The binder covers a largely nonpolar surface on a polymerase nucleotidyl transferase domain-containing protein from Desulfoferula mesophilus. This surface comprises the N-terminal loop, a helix and the loop after it, and a patch formed by another helix and several strands. The binder is an antibody Fv. All structures and binding effects described here come from computational prediction, not from experiment.

Target sequence: MLESHQVVRASVFGSLARGEESPESDVDLLVDFGPNRKSLFDLQDLQDDLERVLARKVDLVLFNSIKPRLKPKILAEQIPVL

Starting design: VH: QVQLVQSGAEVKKPGSSVKVSCKASGGSIRSHHISWVRQAPGQGLEWMGWIIAILRIRNYAQKFQGRVIITADESSNTAYMELNSLKSEDTAVYYCAKDNFDLLLFLMTGEDDDREIWGQGTMVTVSS VL: DIVLTQTPLSLPVSLGDQASISCRSSQSLVDSKGNNQLHWYLQKPGQSPKLLIYKASNRASGVPDRFSGSGSGTDFTLKISRVEAEDLGVYFCSQDYDIEPITFGAGTKLELK

Modelled complex:
Amino acid sequence: MLESHQVVRASVFGSLARGEESPESDVDLLVDFGPNRKSLFDLQDLQDDLERVLARKVDLVLFNSIKPRLKPKILAEQIPVL
Amino acid sequence: QVQLVQSGAEVKKPGSSVKVSCKASGGSIRSHHISWVRQAPGQGLEWMGWIIAILRIRNYAQKFQGRVIITADESSNTAYMELNSLKSEDTAVYYCAKDNFDLLLFLMTGEDDDREIWGQGTMVTVSS
Amino acid sequence: DIVLTQTPLSLPVSLGDQASISCRSSQSLVDSKGNNQLHWYLQKPGQSPKLLIYKASNRASGVPDRFSGSGSGTDFTLKISRVEAEDLGVYFCSQDYDIEPITFGAGTKLELK
């Protein structure tokens, strides 16, 4: 039986959030699984699935794993989608 | 349940452009693939491209690259397909379709929406 | 582009017959998850296409269980166990394994003898 991804919060960041997208822009997506613990393999599976259905590179980042130097910029620019 | 209603039939001259609308009701289409597919008289189906409005991303079939522009207006829950530099071989019925992918449902559950919905089609006739 | 070849192009039947339609892909449609990205549609006269079967073998919501899909890789089959009048029309297979572009078979017309 397939496991659900169980994302509880998601936001777009990067060029899509800034309105600077091009036809080949990556999708930069912040995700939060809440209380649902997920492995790095689970995150990679989600990324692979999204890349197939969106037909472009997807960079998944956990809210808890944003590099400290980037955190103020990313959180200020993010656009919630979930 | 989502329904897709398309704009009416159009007659166009070669070299002109057409913009077909696809208005959704009964639910938001912003997180779905909204695809455009055409069918020439007596012919099969030909995919033109899709858009996901919430991400503002779109893909076009290479055959139509440079001639097609697919857009969406989230506030009116409407997708659009514009085809430029029309030729007689562009005479076809143009369909919009919401496929079974919903980004938000997929993120939450890993499930696809198993309900695919097509608009009624828009006849575009290109003749001199 | 991935080419889908349907056979037959025309399938005359009597009501109550079993019908079988083939779709062959120019390359494997199995993705890394083991899913076959091959779908079946019915287009009735004067109507838009309607999804019948997705991912080779799954019936879409509201589709009667007399419709079944099978196959994997490059060879796929749609079967109708007992043809009813409402089943007449043109059947298309499609693939979204490679979405640049998504492609369709030429269609199989299911019609009365």

Numbering is sequential along each chain and follows no antibody scheme. Binder residues are marked VH or VL, and unmarked residues belong to the target. Each design is built on and compared with the reference, the best design so far.

## Design 1

With VH arginine 56 to histidine and VL aspartate 31 to serine, the binder is predicted to perform like the reference. VH Arg56 gives up a salt bridge with Glu21 and a hydrogen bond to the Leu16 backbone, while VL Asp31 gives up a salt bridge with Arg52. These links appear to add little, perhaps because water competes for them. Neither replacement is kept.

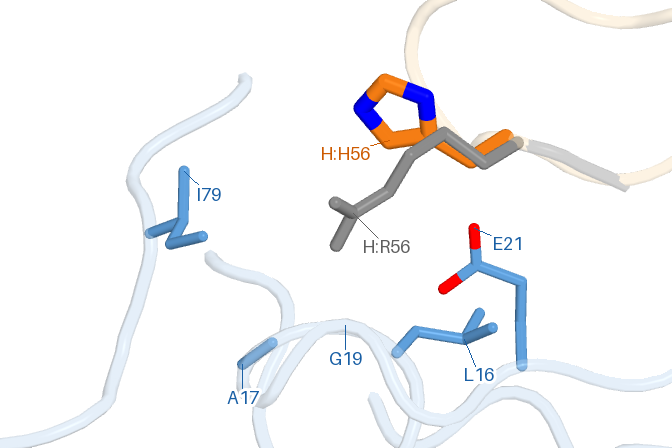
VH arginine 56 to histidine near target Leu16 and Glu21, with the old side chain gray, the new one orange and target residues blue. Here and below, any dashes link polar atoms that lie close in one sampled model; the text goes by what most predictions agree on, which may be fewer bonds.

## Design 2

VH tryptophan 50 to glutamine with VH phenylalanine 106 to asparagine is expected to come out behind the reference. Originally, VH Trp50 rests on Leu54, and VH Phe106 on His5, Asp49 and Leu50. The variant cannot be placed reliably, but small polar amides are plausibly poor partners for these leucines.

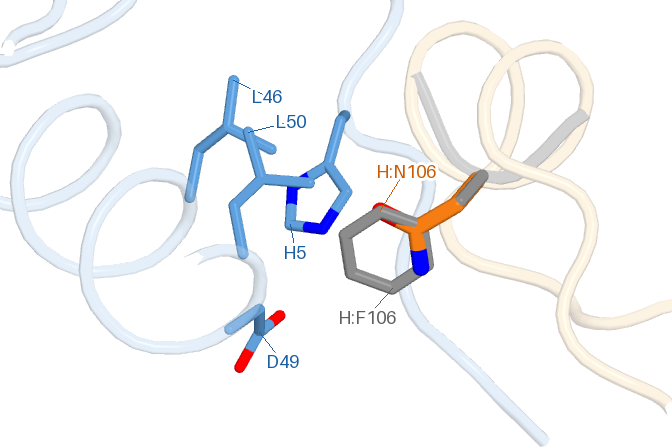
VH phenylalanine 106 to asparagine, with target His5, Leu46, Asp49 and Leu50.

## Design 3

The computed effect of VH asparagine 59 to aspartate and VH leucine 104 to valine is neutral for binding. VH position 59 loses its hydrogen bond to target Arg56, and VH position 104 only grazes Val81 and Leu82 with either side chain. VH Leu103 gains contact with Val81, possibly offsetting a small loss. The reference stands.

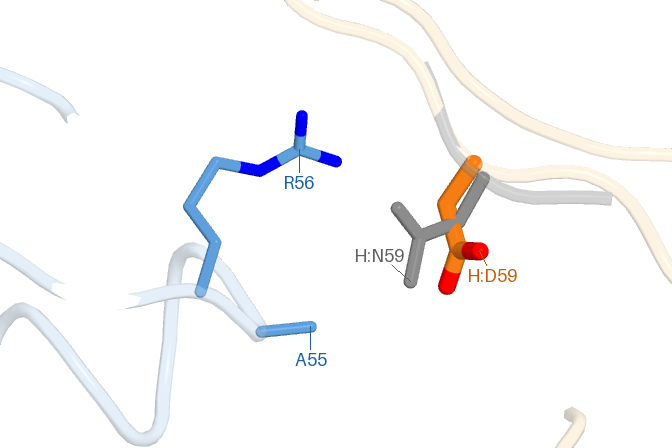
VH asparagine 59 to aspartate beside target Ala55 and Arg56.

## Design 4

Together, VH methionine 108 to arginine and VL isoleucine 99 to arginine push predicted binding upward. VH Arg108 preserves the backbone pairing with Gln6 and the packing against Leu82, and adds a backbone hydrogen bond to Ser4. Its long aliphatic stem can plausibly stand in for methionine. VL position 99 trades packing against Ala55 for a slight touch on Val53. Neither replacement can be credited alone, and both enter the reference.

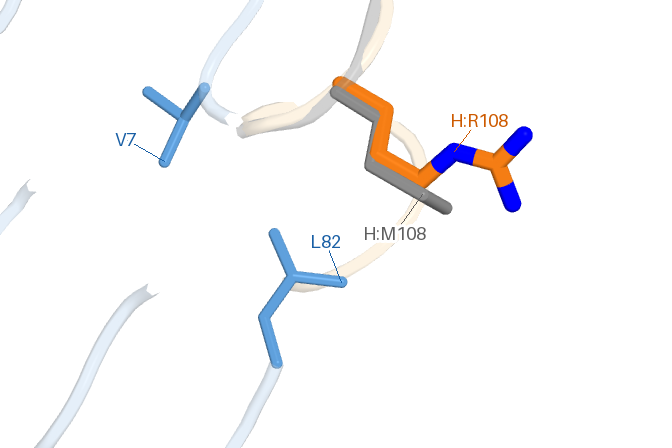
VH methionine 108 to arginine near target Val7 and Leu82.

## Design 5

Following VH phenylalanine 101 to tyrosine and VH glycine 110 to asparagine, the modelled complex is less stable. The ring at VH position 101 still meets Val53. VH Asn110 hydrogen-bonds to His5 and the Glu3 backbone, which glycine scarcely reaches. These added contacts do not explain the decline, though loop strain or burial of the tyrosine hydroxyl might.

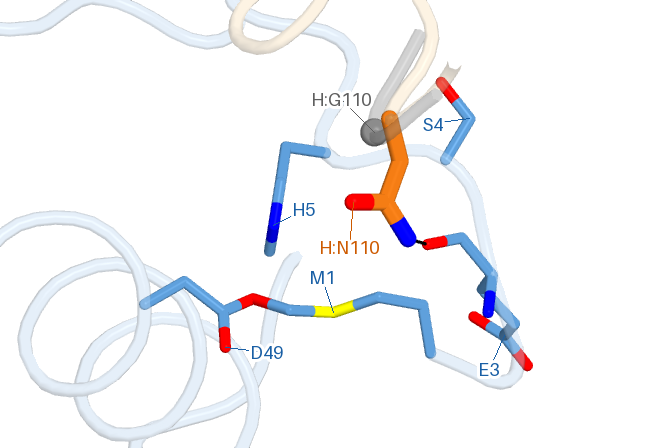
VH glycine 110 to asparagine near target Glu3, Ser4 and His5.

## Design 6

VH isoleucine 57 to aspartate with VH arginine 108 to threonine is predicted to be strongly unfavorable, and no dependable binding geometry emerges. In the reference, VH Ile57 sits among target Leu16, Val27, Leu54 and Arg56. Burying a carboxylate in this mostly nonpolar pocket is probably costly, and the short VH Thr108 may also fail to reach Leu82.

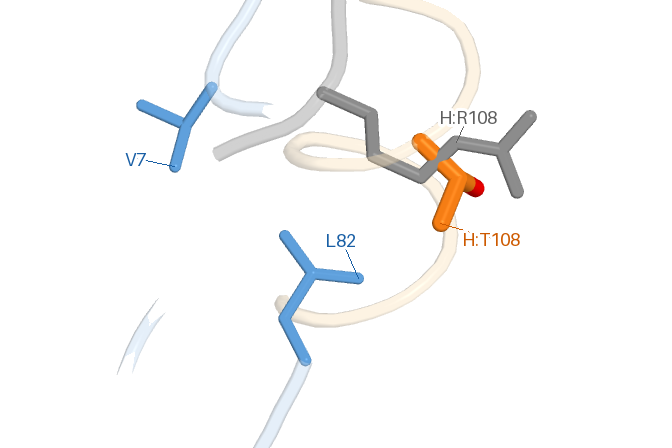
VH arginine 108 to threonine, laid onto the earlier design's pose, with target Val7 and Leu82.

## Design 7

With VH isoleucine 57 to tryptophan and VL arginine 99 to tyrosine, the binder is predicted to underperform the reference. VH Trp57 retains much of the pocket packing and hydrogen-bonds to the Leu54 backbone, but VH Arg58 loses its backbone hydrogen bond to target Arg56. The bulky indole may displace the loop. VL Tyr99, like the arginine before it, makes only marginal contact.

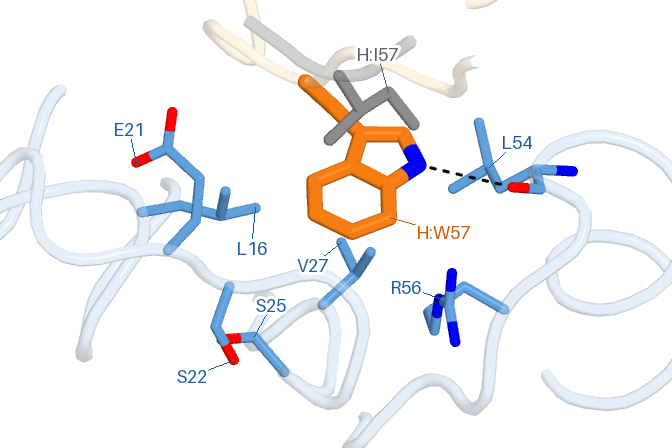
VH isoleucine 57 to tryptophan among target Leu16, Glu21, Val27, Leu54 and Arg56.

## Design 8

VH arginine 30 to leucine with VH asparagine 59 to glutamine is expected to come out level with the reference. VH position 30 loses only a faint contact with Val81. The hydrogen bond from VH position 59 to target Arg56 again seems dispensable, although VL Arg99 may compensate through a new salt bridge with Glu51 and packing against Ala55. Neither replacement is kept.

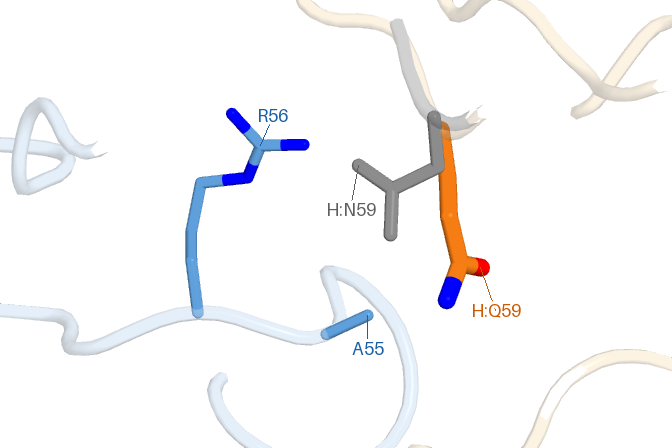
VH asparagine 59 to glutamine beside target Ala55 and Arg56.

## Design 9

The computed effect of VH glycine 110 to aspartate and VL arginine 99 to tyrosine is neutral. Both positions gain packing, VH Asp110 against Glu3 and His5, and VL Tyr99 against target Ala55 and Arg56. However, the new carboxylate lies near Glu3 and Asp49, and repulsion may cancel the benefit. The reference is unchanged.

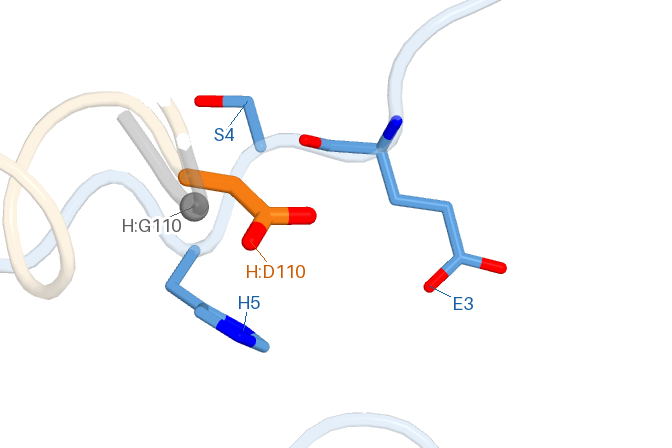
VH glycine 110 to aspartate near target Glu3, Ser4 and His5.

## Design 10

Together, VL lysine 33 to glutamine and VL glutamate 100 to leucine raise predicted binding. The salt bridge from VL position 33 to Asp49 becomes a hydrogen bond, and VL position 100 loses its slight contact with Ala55. Elsewhere, VH Thr109 and VH Gly110 pair with the Ser4 backbone, replacing the bond from VH Arg108. The gain may therefore be indirect, through better seating of CDR-H3. This design becomes the reference.

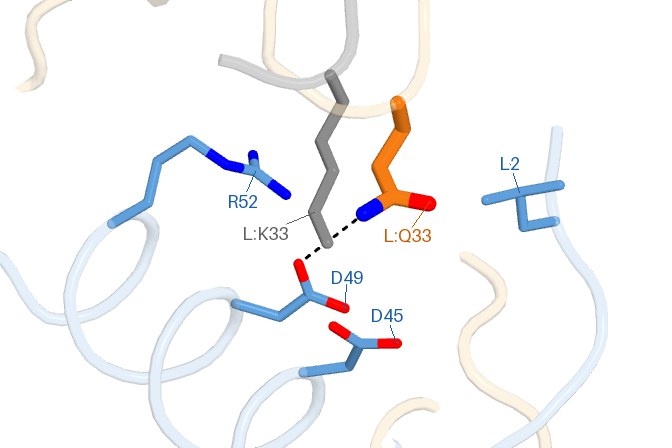
VL lysine 33 to glutamine near target Asp49 and Arg52.

## Design 11

Following VH phenylalanine 106 to leucine and VH aspartate 112 to glutamate, the modelled complex is less stable. VH Leu106 holds His5 and Leu50 but loses Asp49, and VH Gly110 no longer pairs with Ser4. VH position 112 has no persistent target contact in either form, so any effect there is probably indirect.

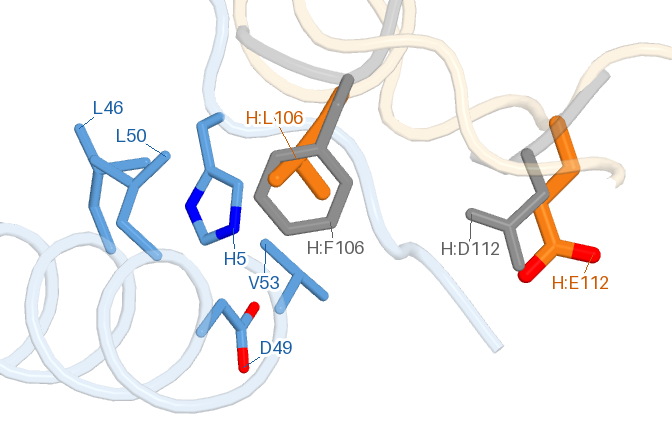
VH phenylalanine 106 to leucine and VH aspartate 112 to glutamate, with target His5, Asp49 and Leu50.

## Design 12

VH phenylalanine 106 to leucine with VH threonine 109 to glycine is predicted to be favorable. Here VH Leu106 keeps His5, Asp49 and Leu50, adds Leu2, and pairs with the His5 backbone. VH Gly109 still bonds to Ser4, although VH Arg108 loses its pairing with Gln6. The contrast with design 11 suggests that the partner replacement matters, with glycine perhaps letting the loop settle around the leucine. Both are carried forward.

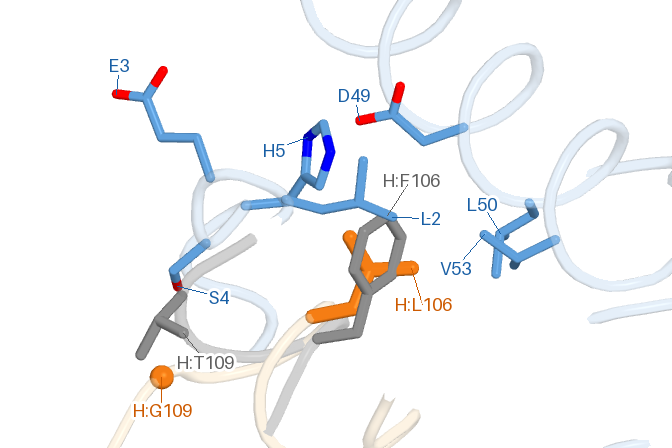
VH phenylalanine 106 to leucine and VH threonine 109 to glycine, with target Leu2, Ser4, His5 and Asp49.

## Design 13

With VH leucine 55 to valine and VH isoleucine 57 to leucine, the binder is predicted to outperform the reference. VH position 55 shifts from Leu54 to Val12. VH Leu57 keeps target Leu16, Leu54 and Arg56 and recovers Val27, which the isoleucine no longer packs against. VH Arg56 also gains Ile79. The altered branching seems to fit this nonpolar patch better, and both replacements join the reference.

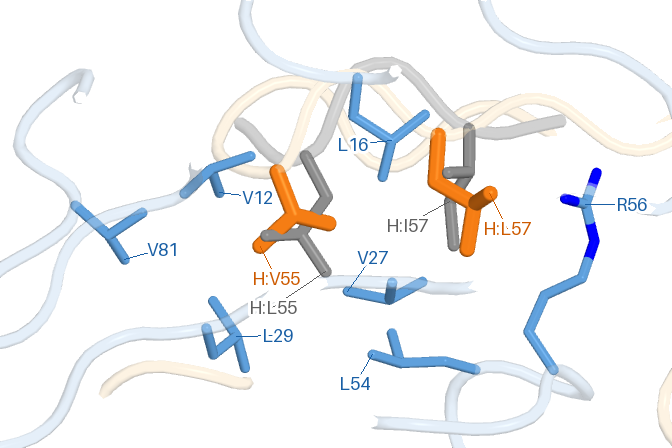
VH leucine 55 to valine and VH isoleucine 57 to leucine among target Val12, Leu16, Val27 and Leu54.

## Design 14

VH phenylalanine 101 to glutamine with VL arginine 99 to tryptophan is expected to fall behind the reference. VH Phe101 covers Leu2 and Val53, whereas glutamine merely brushes Arg52 and Val53. VL position 99, which now rests on Val53, moves to Ala55 as tryptophan. Poorer coverage of Leu2 and Val53 is a likely cause, even though VH His33 gains packing against Val53.

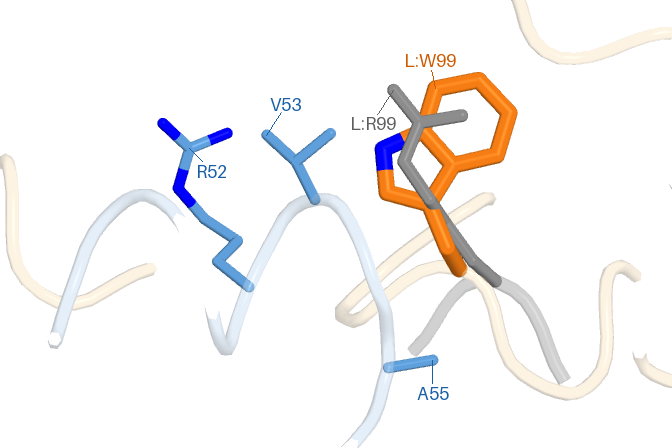
VL arginine 99 to tryptophan near target Arg52, Val53 and Ala55.

## Design 15

The computed effect of VH phenylalanine 101 to tryptophan and VH glycine 109 to serine is strongly unfavorable. VH Trp101 keeps Val53 but loses Leu2. VH Ser109 bonds to the Ser4 backbone, yet VH Leu106 loses its pairing with His5. The larger ring, the loss of glycine's flexibility, or both may disturb the fit along the target's N-terminal loop.

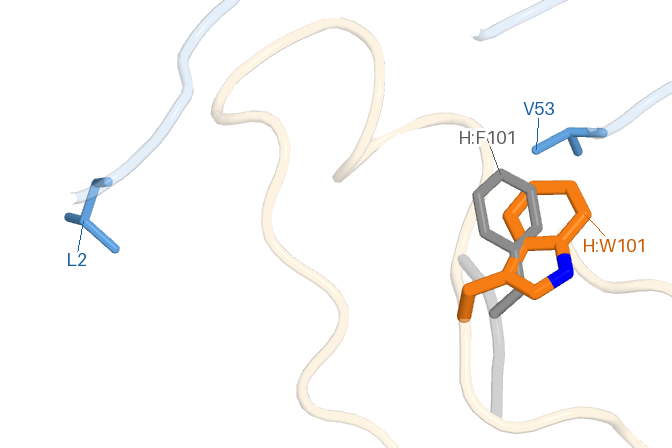
VH phenylalanine 101 to tryptophan beside target Leu2 and Val53.

## Design 16

Together, VH valine 55 to leucine and VL glutamine 33 to lysine leave predicted binding about where it is. VH position 55 returns from Val12 to Leu54, and VL position 33 exchanges its current hydrogen bond with Arg52 for the original salt bridge with Asp49. Unless their effects cancel, both positions accept either residue, which hints that their partner replacements matter more in designs 10 and 13. The reference stands.

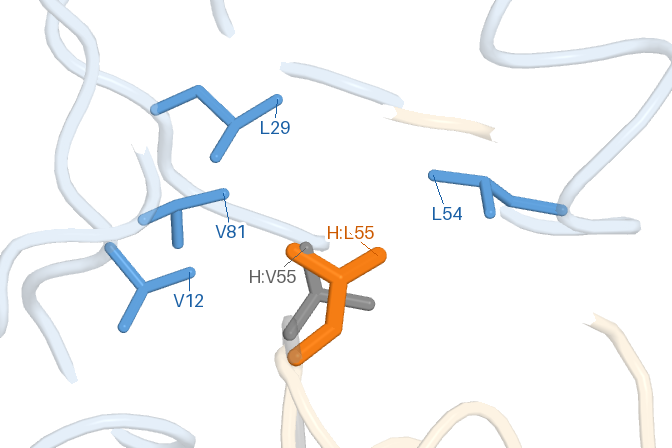
VH valine 55 to leucine among target Val12, Leu29, Leu54 and Val81.

## Design 17

Following VH isoleucine 52 to phenylalanine and VH aspartate 112 to glutamate, the modelled complex is less stable. VH Phe52 keeps Leu54 and adds Val53, but VH Trp50 loses Leu54 and VL Arg99 loses Val53, suggesting that the ring crowds them out. VH Glu112 again makes no lasting contact, but it is also present in design 11 and may share responsibility.

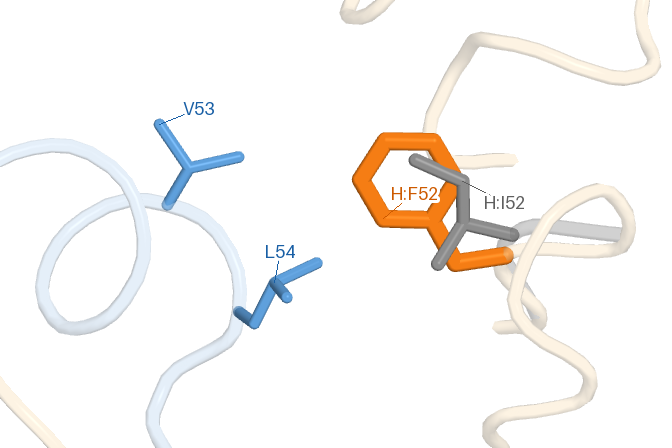
VH isoleucine 52 to phenylalanine beside target Val53 and Leu54.

## The resulting interface

Design 13 is the best overall and is predicted to bind far better than the starting design. It carries Val55, Leu57, Leu106, Arg108 and Gly109 in VH, and Gln33, Arg99 and Leu100 in VL.

Final design: VH: QVQLVQSGAEVKKPGSSVKVSCKASGGSIRSHHISWVRQAPGQGLEWMGWIIAIVRLRNYAQKFQGRVIITADESSNTAYMELNSLKSEDTAVYYCAKDNFDLLLLLRGGEDDDREIWGQGTMVTVSS VL: DIVLTQTPLSLPVSLGDQASISCRSSQSLVDSQGNNQLHWYLQKPGQSPKLLIYKASNRASGVPDRFSGSGSGTDFTLKISRVEAEDLGVYFCSQDYDRLPITFGAGTKLELK

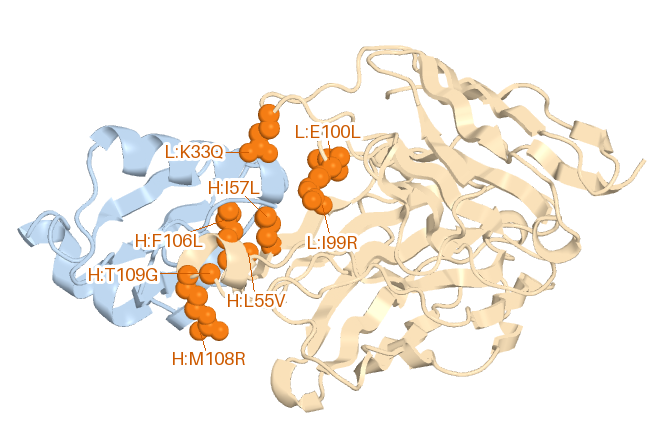
The whole final complex, with the target pale blue, the binder pale orange and side chains that differ from the start shown as orange spheres.

Because the replacements come in pairs, preferences at single positions remain inferences. Over the patch formed by Val12, Leu16, Val27, Leu54 and Val81, the predictions favor a closely fitted, nonpolar CDR-H2. This means tryptophan at VH 50, isoleucine at VH 52 and VH 54, valine or leucine at VH 55, and leucine at VH 57.

Along the target's N-terminal loop, they favor a CDR-H3 whose backbone hydrogen-bonds to Ser4 through Val7. Leucine at VH 106 with glycine at VH 109 suits this arrangement, while VH Leu107 covers Val7, VH Arg108 reaches Leu82, and VH Phe101 spans Leu2 and Val53. The starting salt bridges and the hydrogen bond from VH Asn59 appear more negotiable.

The predictions disfavor designs that put polar or charged groups in place of the nonpolar side chains at VH 50, 57, 101 and 106, larger aromatics at VH 52, 57 and 101, or glutamate at VH 112. They favor side chains just large enough to cover the nonpolar surface without displacing neighbors or disturbing backbone pairing.